The binder covers a largely hydrophobic surface of a bacterial glycosyltransferase 2-like domain-containing protein, made of strands, a neighbouring helix and loops, with charged residues at its margins. The binder is a nanobody, numbered sequentially along its chain rather than by an antibody scheme. All structures and all shifts in binding come from computation, and no measurement has confirmed them.

Target sequence: MSPQISIIVPLYNEEKGFRTLTKRLNDIIEKSDISIEVVLIDDGSTDNTPILMKMIALENKKYQCLFLSRNFGHQTALTAGFINSRGTESVFVID

Starting nanobody: QVQLQESGGGTVQPGGSLKLSCSAAPELDLSKSSVGWFRQAPGQEREFVAGIIVKIGYTYYADSVKGRFTISRDNAMNAVYLQMNSVKAEDTAVYYCAASRLWILSRSAGNYDYWGQGTQVTVSS

Folding the sequences together gives this model.
Amino acid sequence: MSPQISIIVPLYNEEKGFRTLTKRLNDIIEKSDISIEVVLIDDGSTDNTPILMKMIALENKKYQCLFLSRNFGHQTALTAGFINSRGTESVFVID
Amino acid sequence: QVQLQESGGGTVQPGGSLKLSCSAAPELDLSKSSVGWFRQAPGQEREFVAGIIVKIGYTYYADSVKGRFTISRDNAMNAVYLQMNSVKAEDTAVYYCAASRLWILSRSAGNYDYWGQGTQVTVSS
């Protein structure tokens, strides 16, 4: 079943804030009457961000992960996430 | 051309409450938008206060206002509100609402395309 909304989240070296971010994303998913997917994009992180991403995607099928080979920058990561999203509409996390 | 307008500003005592409104012209449908409240005190840079992705009702706040301020939506009135409770002197500022036609989650003013003219809030004894 295709989600109605894709939340697109570029990540680069976000291991320290990852749990806080995913707690908020999970809250959105749980409280919404709208079917939501989360597309996490690793923009070539050098810390534990990719490991944390893999873990949450295993726990929760609402999460999709994309791993870029290098840091390409915010706009490229958002575009990659958008292209691979399944939602009718998209929410872009930009910070 | 003004597509957003703030109202509800004024003088309030410390510990008091005030409700700000952000109304949009019909051509800017807030139910399909993201809205943020920002504020600017004299000599300071504009800072993020609260945001909402109106379609899904998701709200988020600057740490300095969390627990005291509440952002909400009224799609029938094409409006977004900021309820300010337990106000402090540090809350004195011009408050601006801002919107993006894209659904964004952002604390950065530069990611919002439409701005109101601002409404003054003064917290004073």

Every edit is to the binder, and each mutant is built on and compared with the current lead, initially the starting nanobody.

## Positions 58 and 108

What do Y58I and S108A do together? Y58 in CDR2 rests on target I28, and S108 in CDR3 hydrogen-bonds to target D95.

Result: The pair is predicted to be very damaging, and no reliable complex emerges. Alanine cannot keep the side-chain hydrogen bond, but neither edit can be blamed alone.

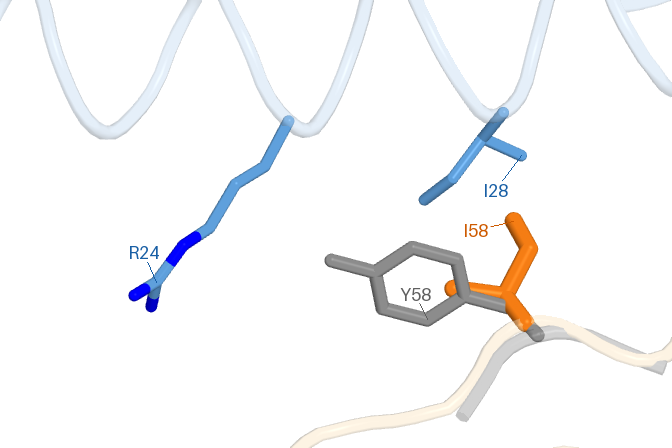
Y58I near target R24 and I28, overlaid on the earlier pose, with the old side chain gray, the new one orange and target residues blue. Each close-up shows one of several predicted models, with close polar atoms joined by dashes; the text counts only contacts that most of the models share.

## Positions 58, 102, 104 and 105

How does a mutant with Y58L, L102R, I104W and L105M fare? Y58 meets target I28. In CDR3, L102 has no steady partner, I104 touches target I94, and L105 touches target V93 while bonding backbone to backbone with target F92 and I94.

Result: It ranks better and becomes the current lead. L58 keeps the old contact, R102 stays free, W104 adds target F92, and M105 adds target I28 and V91. Binder K55 also gains a salt bridge to target E89. Wider hydrophobic coverage may explain the gain, though credit cannot be divided.

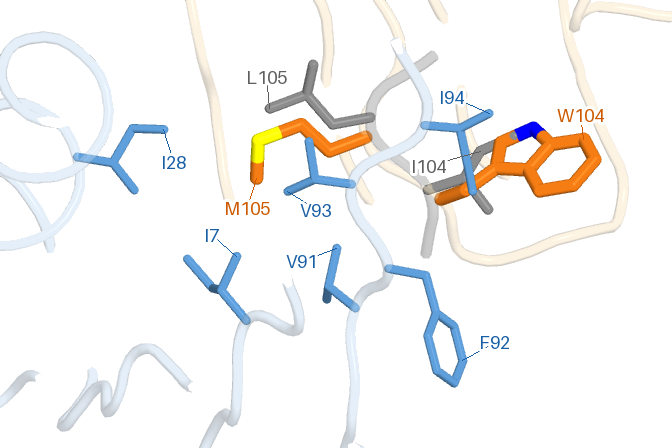
L105M and I104W with target I7, I28 and V91 to I94.

## Position 103

What follows from W103M? In the current lead, this CDR3 tryptophan lies against target E89.

Result: Predicted affinity increases, and the edit is kept. The pose shifts, with M103 touching target E89 and V91 and making a backbone hydrogen bond to target F92. A slimmer, flexible side chain probably lets the loop settle against the strand.

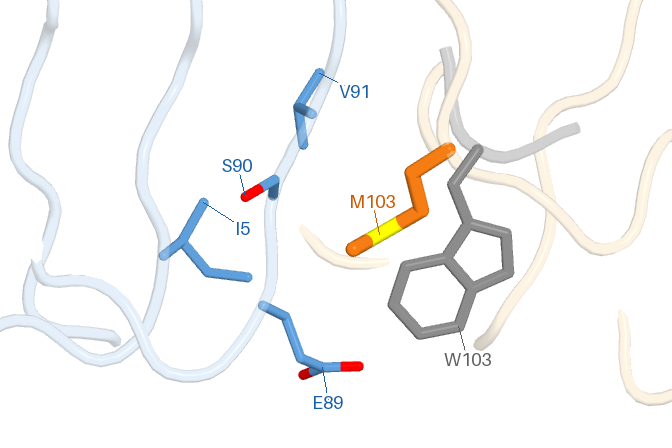
W103M beside target I5, E89, S90 and V91.

## Position 106

What does S106H change? The CDR3 serine touches target I94 and hydrogen-bonds to target D95.

Result: The mutant ranks worse. H106 only grazes target I94 and loses the hydrogen bond, suggesting that a ring fits poorly where the small hydroxyl sat.

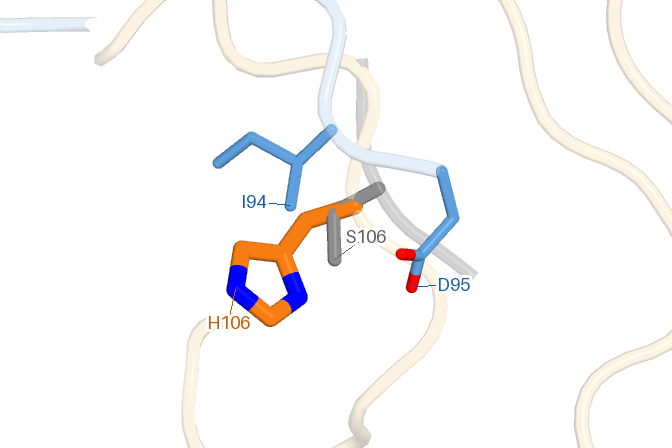
S106H next to target I94 and D95.

## Position 58

What happens with L58Y, which restores the starting residue? The leucine contacts target I28 on the helix.

Result: This mutant is expected to be a much weaker binder. Y58 reaches target R24, L25 and I28, but binder I56 loses target I28. The larger ring may disturb how CDR2 now sits, despite touching more of the helix.

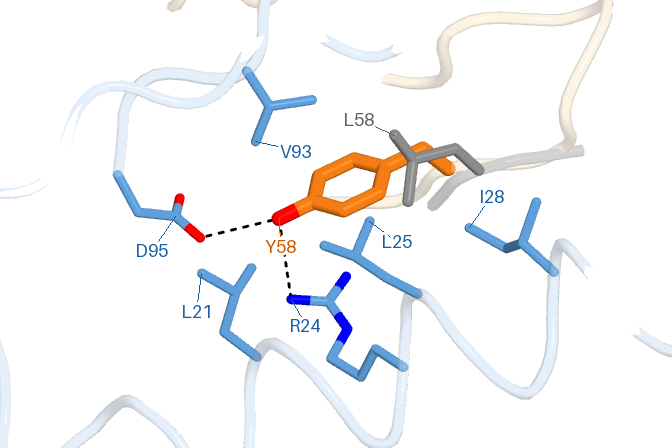
L58Y among target L21, R24, L25, I28, V93 and D95.

## Position 100

Does S100V matter? This CDR3 serine has no lasting contact with the target.

Result: The edit is predicted to be advantageous and joins the current lead. V100 also stays off the target, but the pose shifts: binder K66 pairs with target D27, M105 regains target I28, and I56 trades target I7 and I28 for I5. The effect is presumably indirect, perhaps through loop shape.

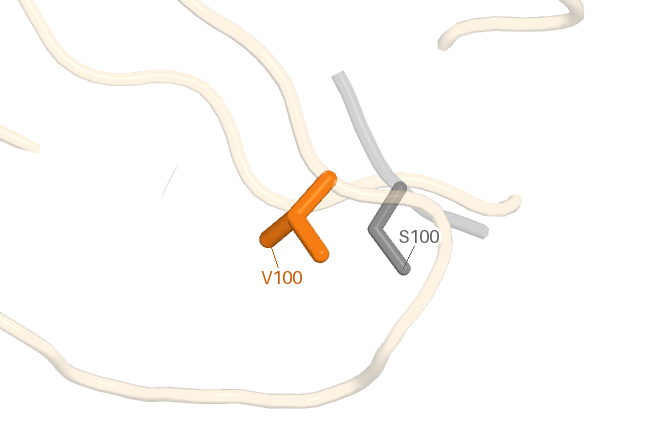
S100V, with no target residue close enough to draw.

## Position 60

What is the effect of Y60D? The CDR2 tyrosine leans on target I28.

Result: It underperforms in silico. D60 merely brushes target R24, while binder M105 loses target I28 and K66 loses its salt bridge. A short, charged side chain is probably poor cover for this hydrophobic spot.

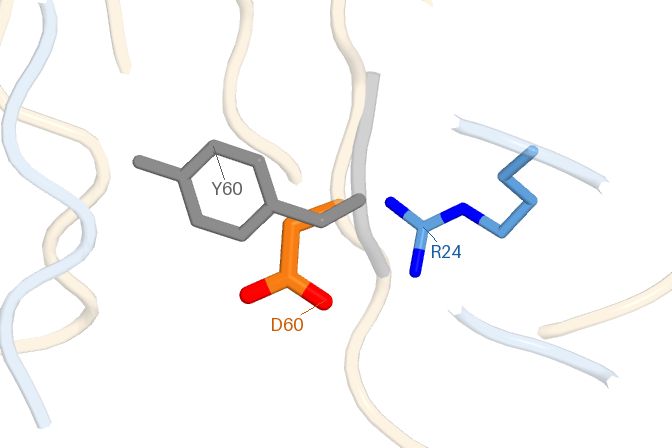
Y60D near target R24, with the old binder overlaid on the new pose.

## Positions 105 to 108

What comes of combining M105W, S106E, R107H and S108H? M105 contacts target I28, V91 and V93 and bonds to the backbone of target F92 and I94. S106 and R107 hydrogen-bond to target D95, which S108 touches.

Result: Predicted affinity decreases sharply, and the model finds no dependable placement. Crowding and a new acid near target D95 are plausible causes, but they cannot be separated.

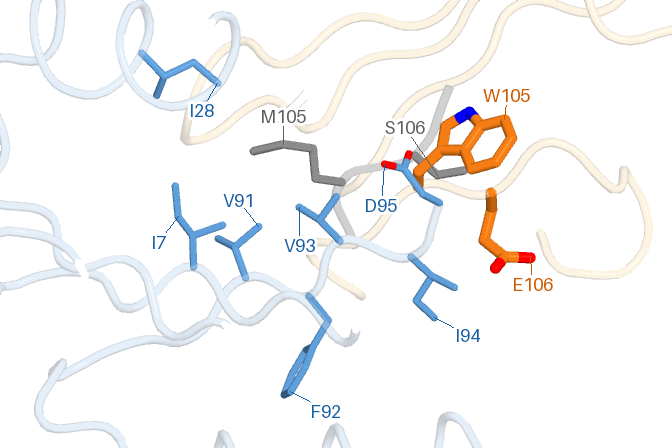
M105W and S106E with target I7, I28 and V91 to D95.

## Position 104

How does W104V compare? The tryptophan sits against target I94.

Result: It ranks worse. V104 still touches target I94, but binder M105 loses target I28 and V91, and the K66 salt bridge disappears. Valine may be too short to keep the neighbouring residues seated.

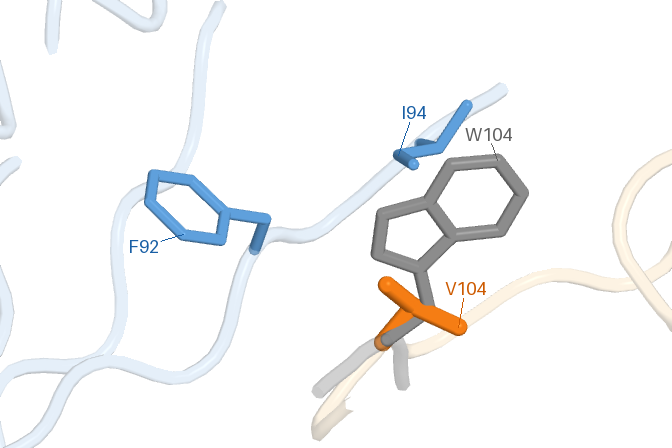
W104V beside target F92 and I94.

## Position 107

What does the charge reversal R107E do? The CDR3 arginine lies against the like-charged target R24, and its backbone hydrogen-bonds to target D95.

Result: The edit is predicted to be damaging. E107 keeps the backbone bond and forms a salt bridge with target R24, so the contacts do not explain the decline. One possibility is that the nearby target D95 disfavors another acid.

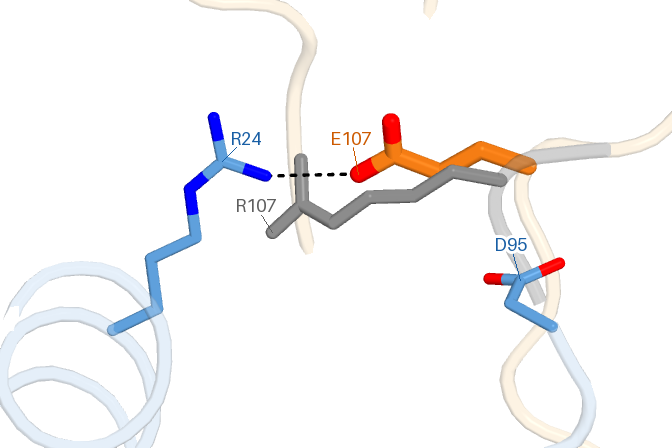
R107E with target R24 and D95.

## Positions 55, 56, 104 and 111

How do K55R, I56G, W104L and N111V act together? In CDR2, K55 forms a salt bridge with target E89, and I56 touches target I5 and E89. In CDR3, W104 contacts target I94, and N111 hydrogen-bonds to that residue's backbone.

Result: The mutant underperforms in silico. R55 and L104 preserve the old contacts, whereas G56 and V111 hardly reach the target. Lost packing and the missing hydrogen bond are likely contributors, though neither is isolated.

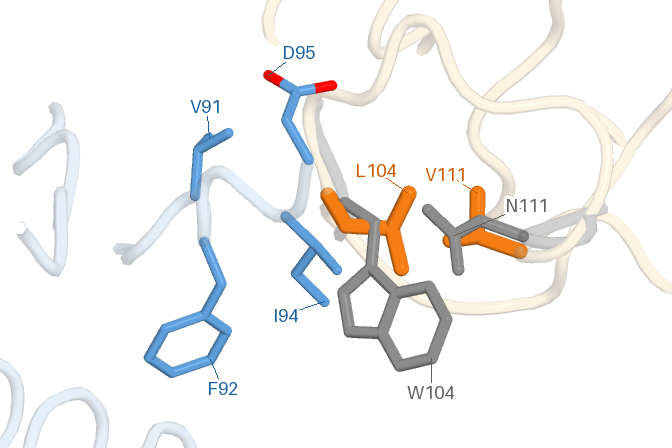
W104L and N111V near target V91, F92, I94 and D95.

## Position 103 again

Where does M103V lead? The methionine touches target V91 and shares a backbone hydrogen bond with target F92.

Result: The mutant ranks far worse. V103 only skims target S90, V91 and F92, the backbone bond is gone, and binder N111 loses its bond to target I94. With the tryptophan comparison, this suggests a need for reach without bulk.

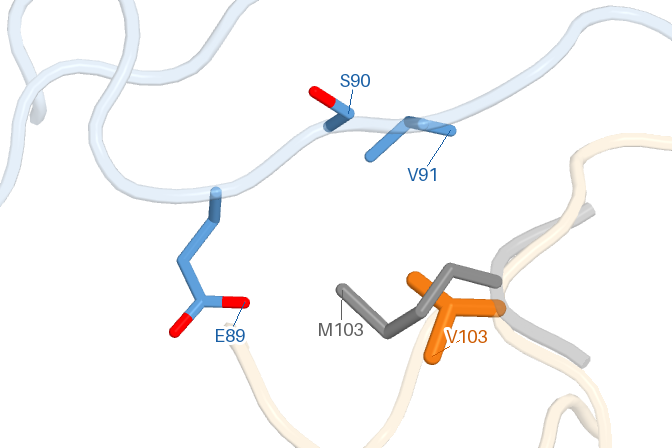
M103V beside target E89, S90 and V91.

## Position 104 again

What about W104M, which replaces the ring lying on target I94?

Result: The edit is predicted to be tolerated, ranking about level, and the current lead keeps W104. M104 holds the contact with target I94, although binder S106 no longer lies against that residue. Since valine does worse, side-chain length may matter more than aromaticity.

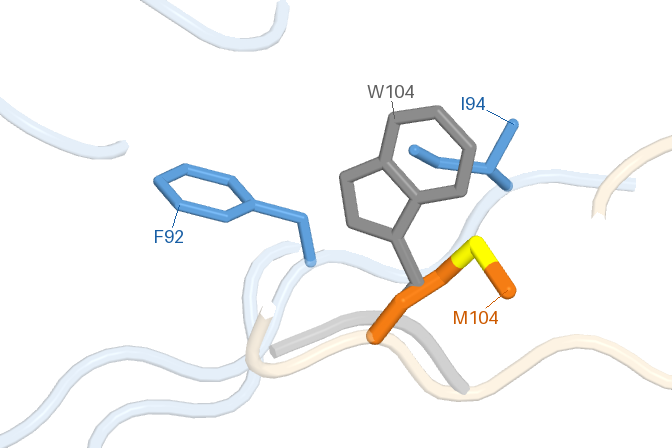
W104M next to target F92 and I94.

## Positions 53, 58, 60 and 105

What results from I53N, L58N, Y60P and M105G? I53 in CDR2 touches target V91, L58 and Y60 touch target I28, and M105 spans both along with target V93.

Result: The set is predicted to be severely damaging, with no credible bound arrangement. Stripping so much hydrophobic surface is a likely cause, and proline and glycine may also upset the backbone.

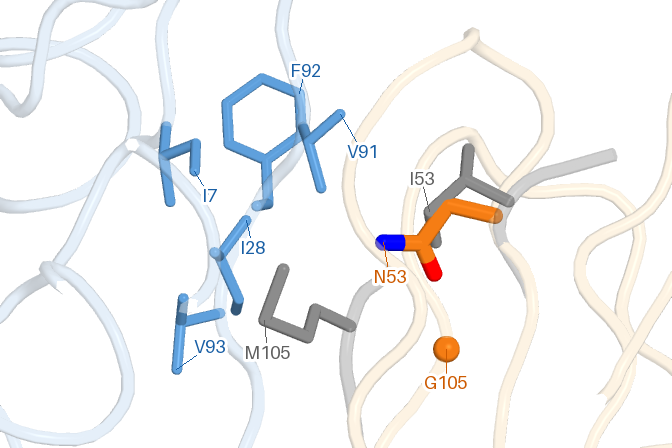
M105G and I53N near target I7, I28 and V91 to V93, overlaid on the earlier pose.

## Positions 104 and 105

How does W104I with M105K perform? W104 meets target I94, while M105 covers target I28, V91 and V93.

Result: A much weaker binder is expected. The pose shifts, with I104 still on target I94. K105 keeps the backbone bonds and target V93 and gains a salt bridge to target D95, but leaves target I28 and V91. The charge pair probably cannot repay the lost hydrophobic contact, though W104I may contribute.

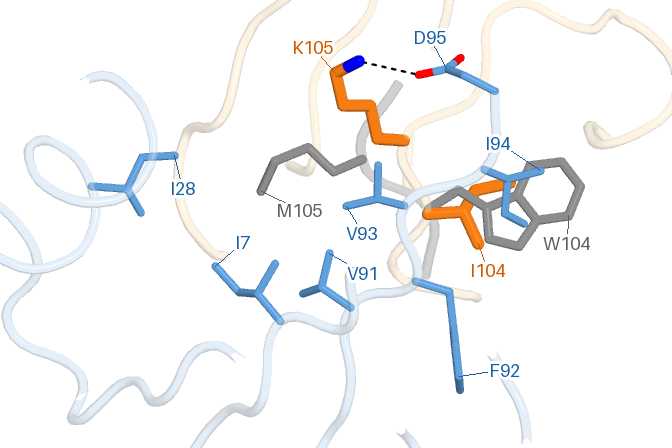
M105K and W104I with target I7, I28 and V91 to D95.

## Position 106 again

What does S106Y bring? The serine touches target I94 and hydrogen-bonds to its backbone and to target D95.

Result: Predicted affinity decreases. Y106 touches target I94 but makes neither bond, and in the shifted pose binder M105 loses target I28 and V91. As with histidine, a ring seems too bulky here.

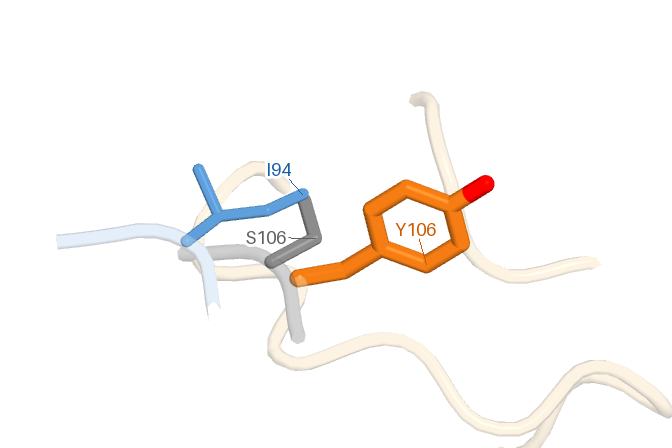
S106Y by target I94, with the old binder overlaid on the new pose.

## Positions 106 and 107

What happens when S106G accompanies R107K? S106 bonds to target I94 and D95, while R107 lies along target R24 and bonds through its backbone to target D95.

Result: The pair ranks far worse. G106 makes only faint contact, and K107 keeps the backbone bond but leaves target R24. Losing the hydroxyl and loosening the loop may be responsible, although the lysine could share the blame.

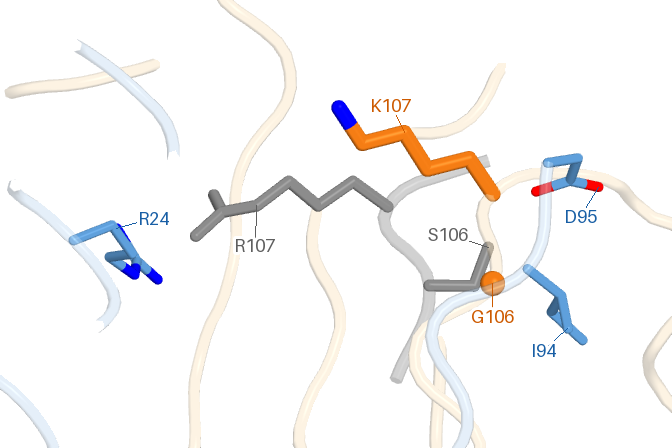
R107K and S106G with target R24, I94 and D95.

## Positions 29 and 56

What do D29T and I56L do? D29 in CDR1 has no stable target contact, and I56 touches target I5 and E89.

Result: The mutant outperforms the current lead in silico and replaces it. T29 stays off the target and L56 has the same partners as before, so the contacts offer no explanation, and either edit could be responsible.

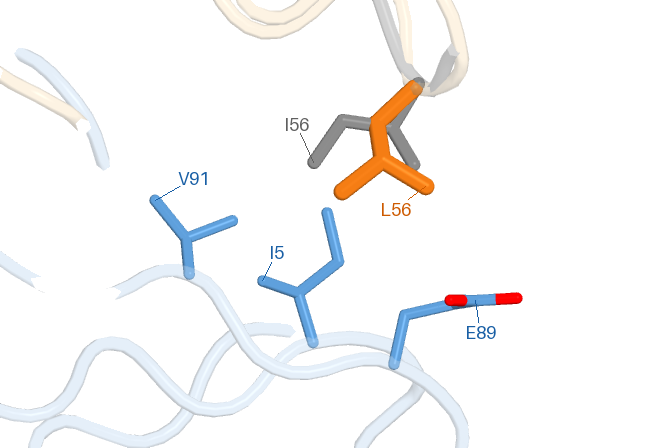
I56L near target I5, E89 and V91.

## Positions 56 and 107

How do L56D and R107H fare? L56 rests on target I5 and E89, and R107 contacts target R24 and D95.

Result: They are predicted to be highly damaging, leaving no trustworthy pose. Aspartate would put an acid beside target E89 and hydrophobic I5, a plausible penalty, but the histidine's share is unknown.

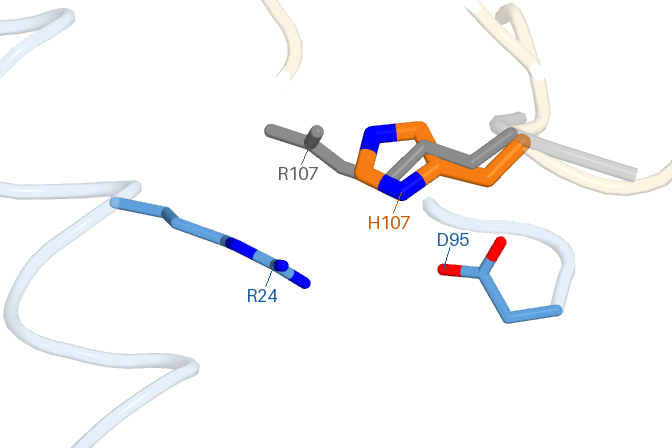
R107H near target R24 and D95, overlaid on the earlier pose.

## The overall best design

The best design carries D29T, I56L, Y58L, S100V, L102R, W103M, I104W and L105M. It ranks far better than the starting nanobody, and its interface is modelled with confidence.

Final sequence: QVQLQESGGGTVQPGGSLKLSCSAAPELTLSKSSVGWFRQAPGQEREFVAGIIVKLGLTYYADSVKGRFTISRDNAMNAVYLQMNSVKAEDTAVYYCAAVRRMWMSRSAGNYDYWGQGTQVTVSS

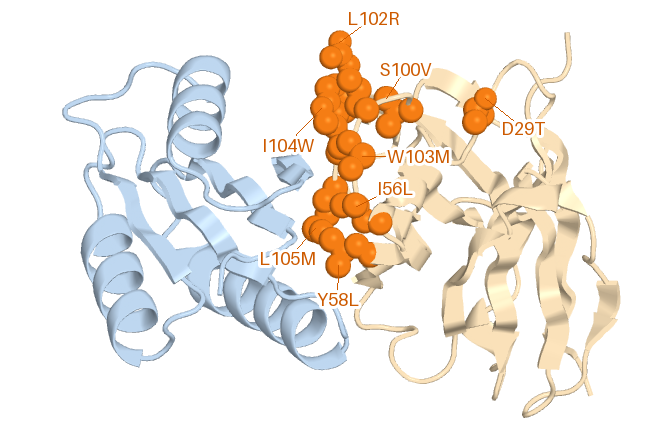
The whole final complex, with the target pale blue, the binder pale orange and side chains that differ from the start as orange spheres.

## What this target wants

The predictions favor a CDR3 that pairs its backbone with target F92, I94 and D95. Methionine suits binder position 103, a long hydrophobic residue such as tryptophan or methionine suits 104, and M105 links target V91 and V93 to I28. The small hydroxyl of S106 is preferred, as is arginine at 107 despite its like-charged neighbour. Binder N111 adds a hydrogen bond to target I94, and V100 appears to help indirectly.

In CDR2, the favored design has hydrophobic cover: I53 on target V91, L56 on target I5, and L58 and Y60 on target I28. Binder K55, D63 and K66 form modelled salt bridges with target E89, R24 and D27 respectively, though their individual value is untested.

The predictions disfavor valine at 103 or 104, rings at 106, a return to tyrosine at 58, and acids at 60 or 107. Combinations that strip hydrophobic side chains from the interface also rank poorly, and a new salt bridge is no guarantee of higher predicted affinity.